Designing a nanobody against a Pasteurellaceae nucleotidyltransferase substrate binding protein

The target was a nucleotidyltransferase substrate binding protein of the TIGR01987 family, from Pasteurellaceae. Its site combined helices and loops, presenting both hydrophobic side chains and exposed backbone.

Target sequence: MVEQITRLKQRFEHYQKALTQLMEAVEKYSNTQENIIKEGLIQRFEFTHELAWKLMKDILQYEGDFEGGSRTTTRQAFNLGYISQGEIWMEMIKTRNLTVHTYNEDILEDEFNKIISQYFPLLVEFKQKVETLCQNLD

Starting nanobody (VHH): EVQLVESGGGLVQPGGSLRLSCAASGFTRKSNIMSWVRQAPGKGLEWIGRILILQLVIYNPSLQSLVTISRDNSKNTLYLQMNSLRAEDTATYYCARSNVQTLAMDYWGQGTTVTVSS

The two are predicted to dock like this:
Amino acid sequence: MVEQITRLKQRFEHYQKALTQLMEAVEKYSNTQENIIKEGLIQRFEFTHELAWKLMKDILQYEGDFEGGSRTTTRQAFNLGYISQGEIWMEMIKTRNLTVHTYNEDILEDEFNKIISQYFPLLVEFKQKVETLCQNLD
Amino acid sequence: EVQLVESGGGLVQPGGSLRLSCAASGFTRKSNIMSWVRQAPGKGLEWIGRILILQLVIYNPSLQSLVTISRDNSKNTLYLQMNSLRAEDTATYYCARSNVQTLAMDYWGQGTTVTVSS
């Protein structure tokens, strides 16, 4: 119980830091034409998303005996009301699992635009939800 | 052994209020998602809502204005507050524990009967 709360709070701190770095990139580079910068923003997204679903797992493990990877964890977080828009969250998982990428500028552009327009706002929404949950832990 | 025991049912007049309790024992923190479900005579099961350890409550939208679910984690007790009761609220009321892995309701109480009648 206490160890689970400590892990959850530590991962939330890491998530907040990663999300801040992603937010700065979105604000500064959303209109960039440079592919190396788009790739850097996508890497920040991937790191932030990994922390997000692992944070969901910490929350579910606080609620009971739970195990699963990113898909199972994300589905149950949606079913229990910790996140909204489950289909878009599932699309984030596909984005992370795609490794064939560097030769196709259309794929790079699509992922960059999806991160800015669809994924980043949901990552912010999830941060706000966890802030509220953490206030109830104290 | 896991046990869920509902109490607080009985006869109540229309417009009245009733608070049901569900005492849980034998749990070892395997799962603590708790639900209320009711079954009117001759009808199917109707899910009322669920509550998590983190106090997030999710209601059946059609019942949300009529009921309040709460839990006291220190007493391991789940509550259902019902107000402005009508004859259609006559039912057997069950508490159930949900598995966090599947959301399946794997443990049920025996139920407590609420009759709303003049």
């Amino acid at each position: 119980m206490v160890e689970q709360i400590t892990r959850l709070k530590q991962r939330f701190e890491h998530y907040q830091k990663a999300l801040t770095q992603l937010m700065e990139a979105v604000e500064k580079y959303s209109n960039t034409q440079e592919n190396i910068i788009k790739e850097g923003l996508i890497q920040r997204f991937e790191f932030t998303h990994e922390l997000a679903w692992k944070l969901m797992k910490d929350i579910l493990q606080y609620e009971g005996d739970f195990e699963g990877g990113s898909r199972t964890t994300t589905r149950q977080a949606f079913n229990l009301g910790y996140i909204s828009q489950g289909e878009i969250w599932m699309e984030m998982i596909k984005t992370r699992n795609l490794t064939v990428h560097t030769y196709n500028e259309d794929i790079l552009e699509d992922e960059f635009n999806k991160i800015i327009s669809q994924y980043f706002p949901l990552l912010v929404e999830f941060k706000q939800k966890v802030e509220t949950l953490c206030q109830n832990l104290d | 052994e896991v046990q869920l025991v509902e109490s607080g049912g009985g006869l109540v007049q229309p417009g009245g209020s009733l608070r049901l309790s569900c005492a849980a024992s034998g749990f070892t923190r395997k799962s603590n998602i708790m639900s209320w479900v009711r079954q009117a005579p001759g009808k199917g099961l109707e899910w009322i809502g669920r509550i998590l350890i983190l106090q997030l409550v999710i209601y059946n939208p059609s019942l949300q204005s009529l009921v309040t679910i709460s839990r006291d984690n220190s007493k391991n007790t789940l509550y259902l507050q019902m107000n402005s009761l009508r004859a259609e609220d006559t039912a057997t009321y069950y508490c159930a524990r949900s598995n966090v892995q599947t959301l399946a309701m794997d443990y049920w109480g025996q139920g407590t009967t609420v009759t709303v009648s003049s």

Residues are numbered sequentially along each chain, without an antibody numbering scheme. All structures and effects on binding were computed, and none was measured.

In the starting model, the binder's CDR1 formed backbone hydrogen bonds with target E63 and D65. CDR2 lay against target Y62, E63, L80, G81, Y82 and L137, while CDR3 met the target's G64 to E67 loop, Q76, N79 and L80. Each round applied one or more swaps to the incumbent, the best binder so far, and was judged against it.

1. L56R, in CDR2, scored about level with the incumbent and was not kept. Like the leucine, arginine rested against target G81 and Y82, and it added hydrogen bonds to the backbone of target L80 and G81. Its positive charge also came close to target K129, which may have offset those bonds.

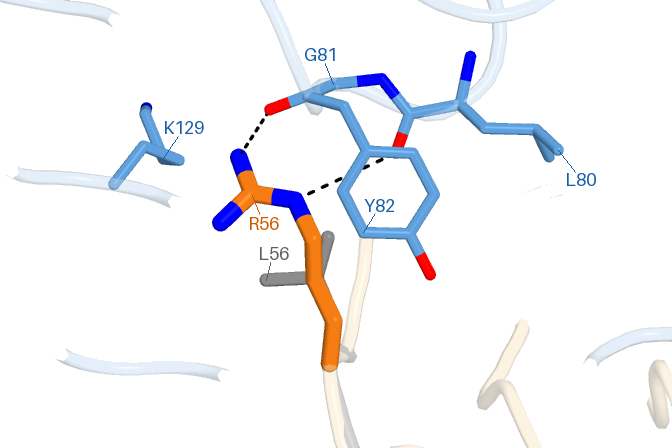
L56R beside target L80, G81, Y82 and K129, with the old side chain gray, the new one orange and target residues blue. Each close-up shows one of several predicted models, with close polar atoms joined by dashes; the description keeps to bonds found in a majority of the models.

2. R29T+L54V underperformed badly in silico. Binder R29, in CDR1, had touched target M1, while binder L54, in CDR2, had nestled against target Y62, Y82 and L137. The variant could not be placed reliably on the target. The shorter valine may have fallen short of that hydrophobic patch, but the two swaps could not be separated.

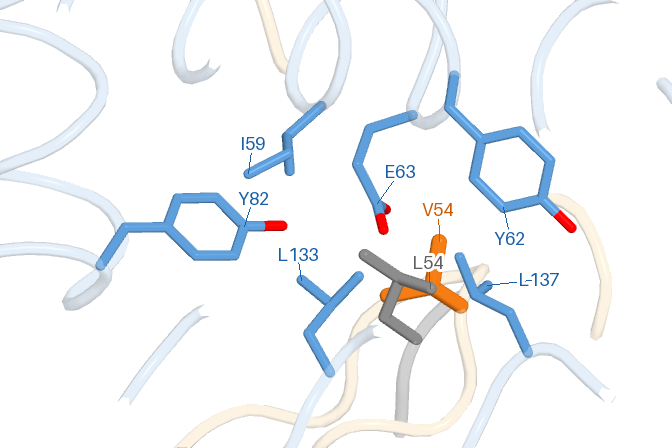
L54V among target Y62, E63, Y82, L133 and L137.

3. For R29H, the predicted effect was negative. Arginine's contact had been with target M1, and no dependable binding geometry emerged for histidine. Histidine is shorter and mostly uncharged, so lost reach or lost charge could have been responsible.

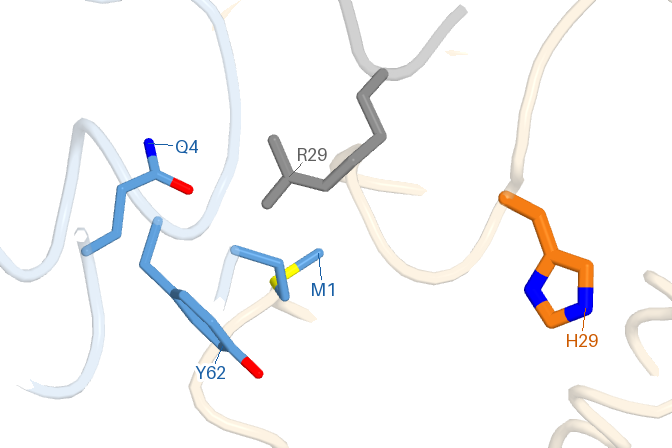
R29H, laid onto the earlier design's pose, near target M1, Q4 and Y62.

4. T102N, in CDR3, made no appreciable predicted difference, and the incumbent stayed. Both small polar side chains only grazed target Q76, suggesting a peripheral position. Neighbouring binder Q101 lost its backbone hydrogen bond to that residue without evident cost.

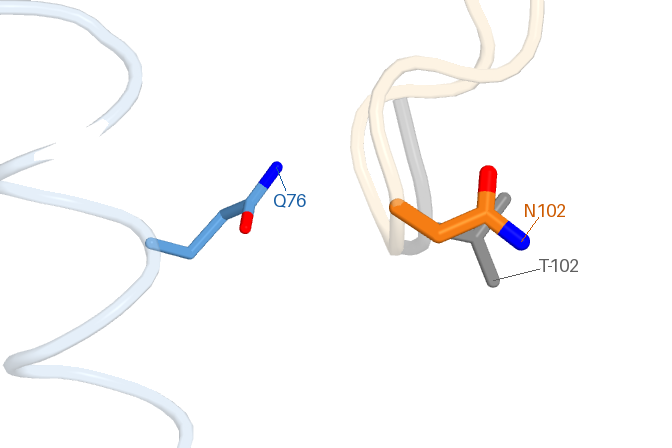
T102N next to target Q76.

5. R29K+K30R matched the incumbent in silico and was set aside. The two CDR1 positions traded partners: position 29 left target M1 for a salt bridge with target D65, and position 30 left D65 for M1. Keeping both side chains long and positive may have made the exchange easy.

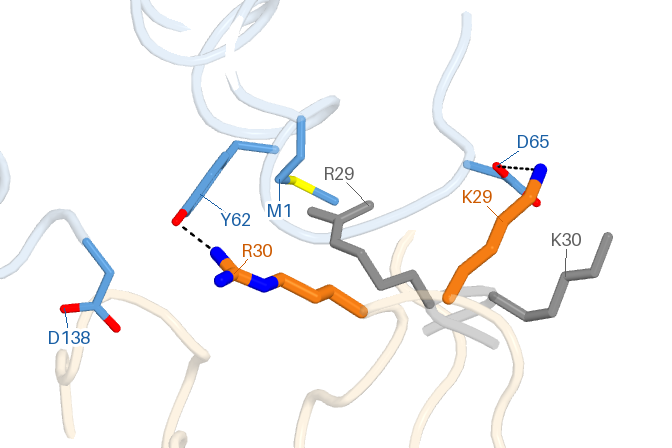
R29K+K30R near target M1, Y62, D65 and D138, with the old binder laid onto the new pose.

6. R29M scored below the incumbent. Methionine might seem a good partner for target M1, which arginine had touched, but the variant's placement was uncertain. Taken with rounds 3 and 5, this suggested that positive charge at binder position 29 mattered more than length alone.

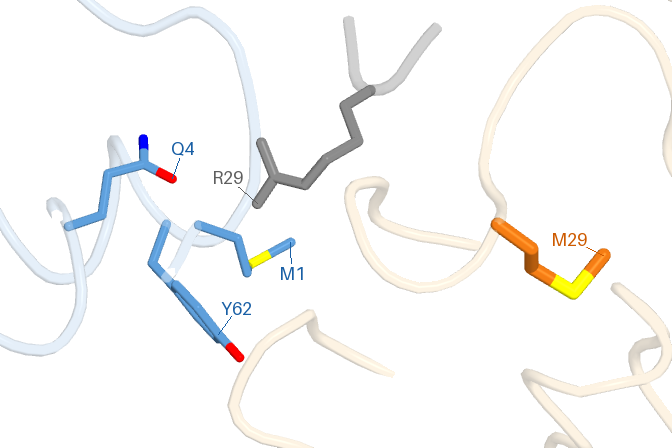
R29M, laid onto the earlier design's pose, near target M1, Q4 and Y62.

7. L52G, in CDR2, outperformed the incumbent by a large margin in silico and replaced it. Leucine had pressed against target E63, L80 and Y82, whereas glycine only brushed E63. Elsewhere, binder N32 gained packing against target E63 and a hydrogen bond to its backbone, and binder I58 reached target L80, although binder K30 stopped packing against target D65. Removing the side chain plausibly let neighbouring residues settle more closely, so even a residue with several contacts can be in the way.

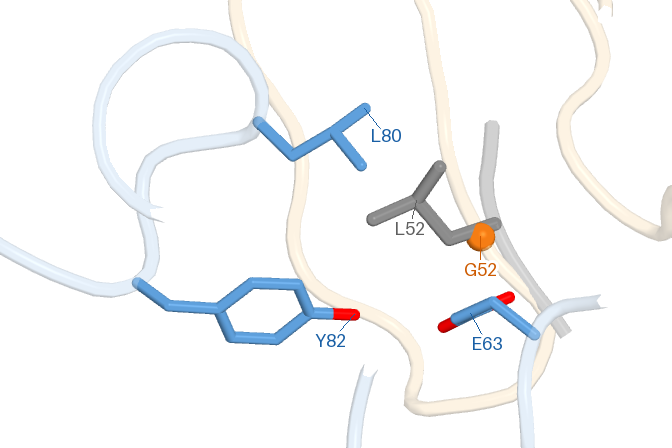
L52G facing target E63, L80 and Y82.

8. The predicted effect of I33V+I53K was neutral, and neither swap was retained. In CDR1, valine kept isoleucine's contact with target L80 but lost the one with target E63. In CDR2, lysine preserved the packing against target Y62 and the backbone hydrogen bond to E63, its methylene chain perhaps standing in for isoleucine.

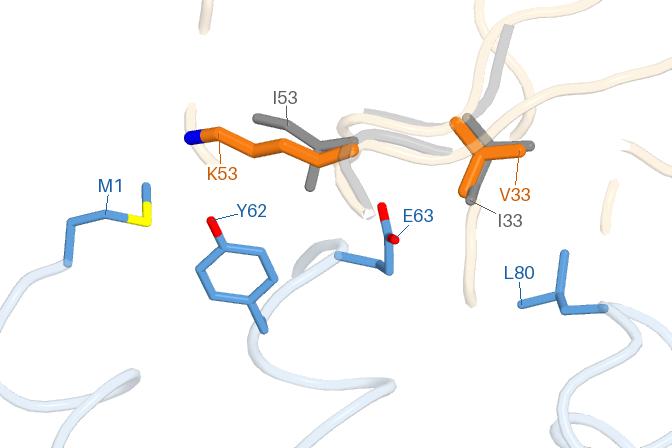
I33V+I53K with target M1, Y62, E63 and L80.

9. V100Y, in CDR3, scored far below the incumbent. Valine had fitted against target G64, D65 and F66, with its backbone hydrogen-bonded to target Q76. The tyrosine variant yielded no trustworthy complex, possibly because a large, rigid ring could not fit against this loop.

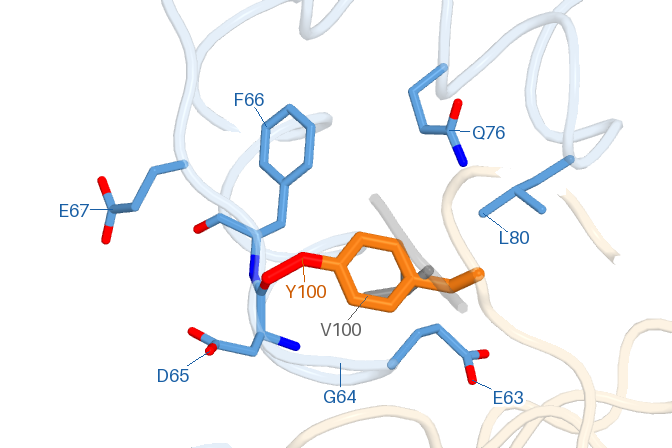
V100Y beside the target's E63 to E67 stretch, Q76 and L80.

10. I58A, in CDR2, left the prediction essentially unchanged and was not adopted. Isoleucine had touched target L80 and G81, while alanine made no consistent contact. Binder R50 now met target L80 and, among other shifts, binder L54 left target Y82 and gained a backbone hydrogen bond to target N136. These rearrangements may have compensated for the missing bulk.

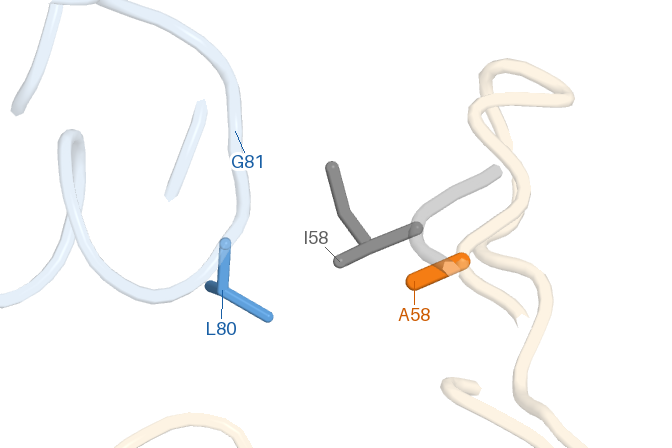
I58A near target L80 and G81.

11. I53L+I58V scored above the incumbent and took its place. Binder L53 kept the packing against target Y62 and the backbone hydrogen bond to target E63, while binder V58 held target L80 but released G81. Binder L54 gained a backbone hydrogen bond to target N136, yet that bond had also appeared in the neutral rounds 8 and 10. The contacts therefore did not explain the gain, and neither swap could be credited alone.

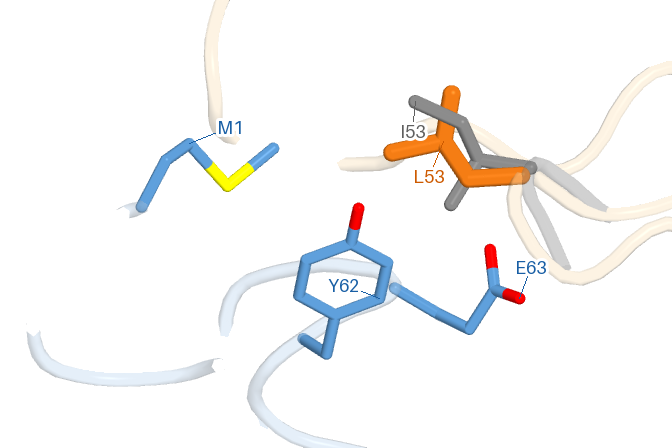
I53L alongside target M1, Y62 and E63.

12. R29D+V100Y had a strongly negative predicted effect. In the incumbent, binder R29 touched target M1 and hydrogen-bonded to target Q4, and binder V100 sat against target G64 to F66. The variant could not be positioned with confidence. V100Y had already been very costly alone, so any added harm from reversing the charge at position 29 remained unknown.

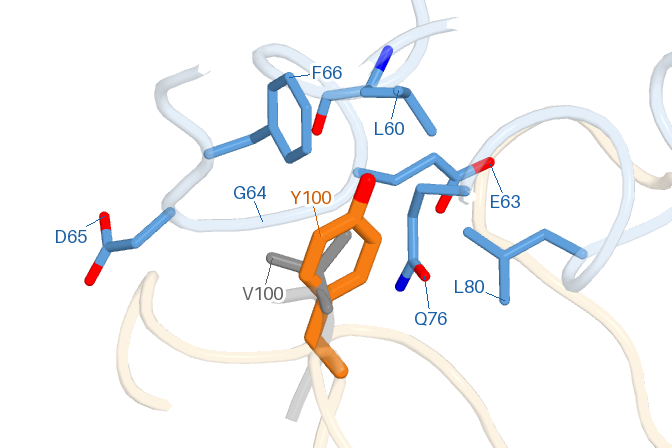
V100Y with target L60, E63 to F66, Q76 and L80.

13. With L53R+V100M, the design scored on a par with the incumbent, which stayed. Both positions kept their earlier contacts. Arginine added packing against target M1, a hydrogen bond to target Y62 and a salt bridge with target D138, and methionine extended to target L60 and E63. The extra contacts brought no net predicted benefit, though methionine's flexibility may explain why it was accommodated where tyrosine was not.

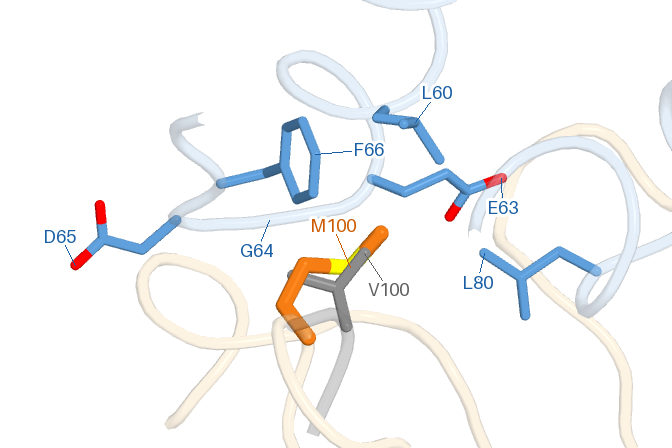
V100M among target L60, E63 to F66 and L80.

14. N32V, in CDR1, underperformed in silico. The hydrogen bond between the binder's backbone and that of target E63 survived, but asparagine's additional bond to the E63 backbone disappeared. Valine has no polar side-chain group to supply it, which probably accounted for the decline.

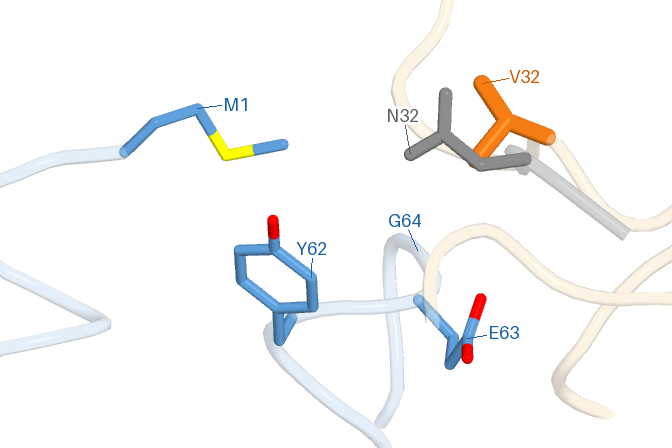
N32V near target M1, Y62, E63 and G64.

15. The predicted effect of L56I was positive, and this variant became the incumbent. Isoleucine retained leucine's contacts with target G81 and Y82 and also reached target L133. Because the two residues are isomers, the gain suggested that branching nearer the backbone better matched the shape of this hydrophobic surface.

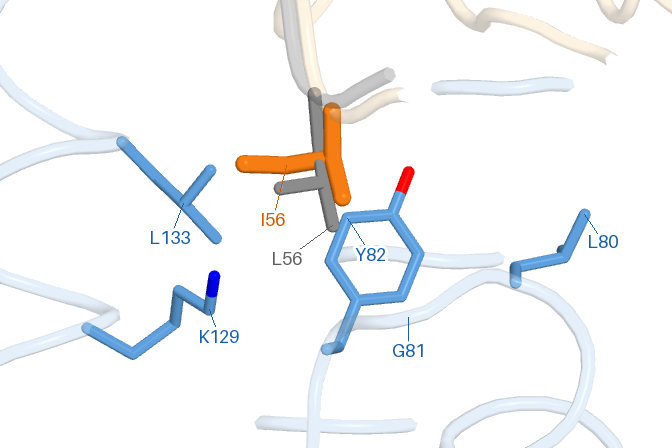
L56I against target G81, Y82 and L133, with L80 and K129 also drawn.

16. I56L+V58K scored below the incumbent. Restoring leucine gave up target L133, and lysine exchanged valine's packing against target L80 for a hydrogen bond to the backbone of target N79. Binder R29 also lost its hydrogen bond to target Q4. Undoing round 15 could have explained the drop by itself, leaving lysine's share uncertain.

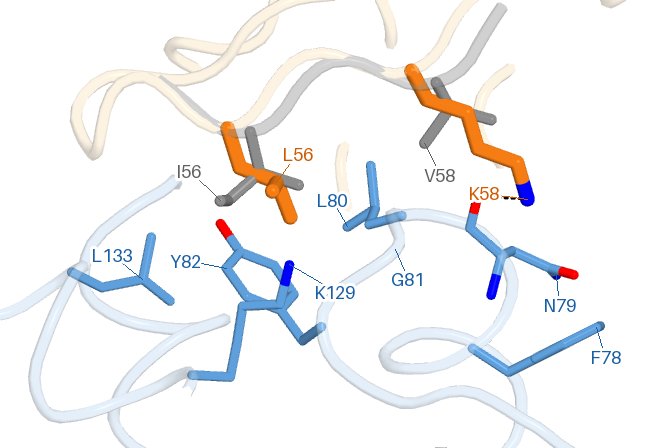
I56L+V58K beside target N79 to Y82, K129 and L133.

17. Q101W, in CDR3, underperformed the incumbent in silico. Tryptophan kept the packing against target F66 and the backbone hydrogen bond to target Q76. It lay against target D65 and bonded to that residue's backbone, whereas glutamine had bonded to the backbone of target E67. Binder V100 lost contact with D65 and gained it with F66, suggesting that the bulky ring disturbed the seating of CDR3.

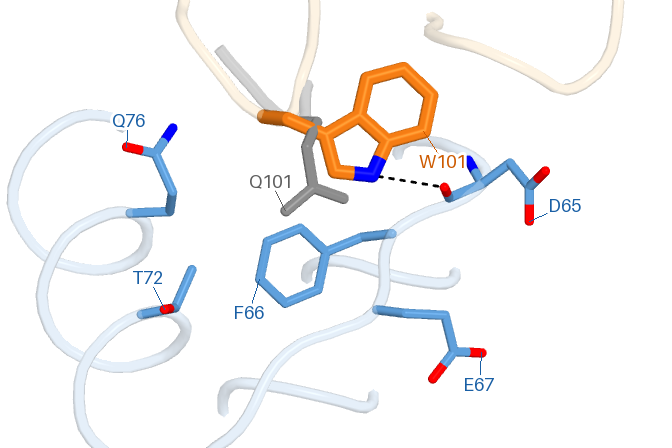
Q101W near target D65, F66, E67, T72 and Q76.

The best design overall came from round 15 and carried L52G+I53L+L56I+I58V, all in CDR2. It scored far above the starting nanobody in silico, and its interface was predicted with confidence.

Final sequence: EVQLVESGGGLVQPGGSLRLSCAASGFTRKSNIMSWVRQAPGKGLEWIGRIGLLQIVVYNPSLQSLVTISRDNSKNTLYLQMNSLRAEDTATYYCARSNVQTLAMDYWGQGTTVTVSS

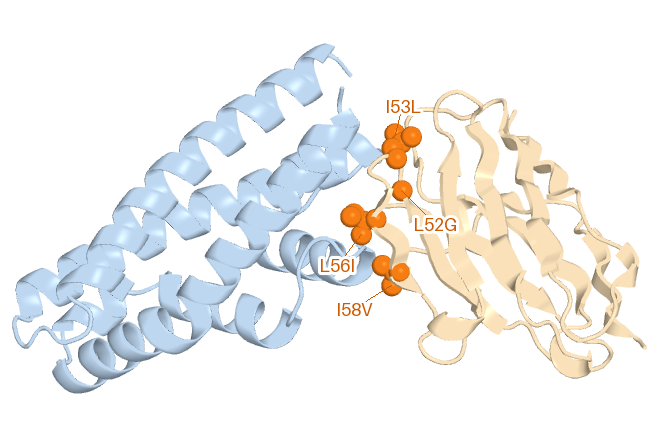
The whole final complex, with the target pale blue, the binder pale orange and side chains that differ from the start as orange spheres.

For this target, the predictions favored an aliphatic CDR2 with room to settle. Glycine at binder position 52 gave the largest gain. Binder L54 and I56 covered the patch around target Y82, L133 and L137, while binder L53 and V58, favored as a pair, met target Y62 and L80. Binder I33 and L103 added hydrophobic cover over L80. Positions 53 and 58 tolerated several side chains, and position 102 appeared peripheral.

Around this core, the predictions favored a positive side chain at binder position 29, asparagine at 32 and glutamine at 101 for hydrogen bonds to target backbone, and compact valine, or possibly flexible methionine, at 100. They argued against removing the charge at 29, making 32 nonpolar, or placing bulky aromatic rings at 100 or 101, and they gave no reason to pursue extra contacts for their own sake.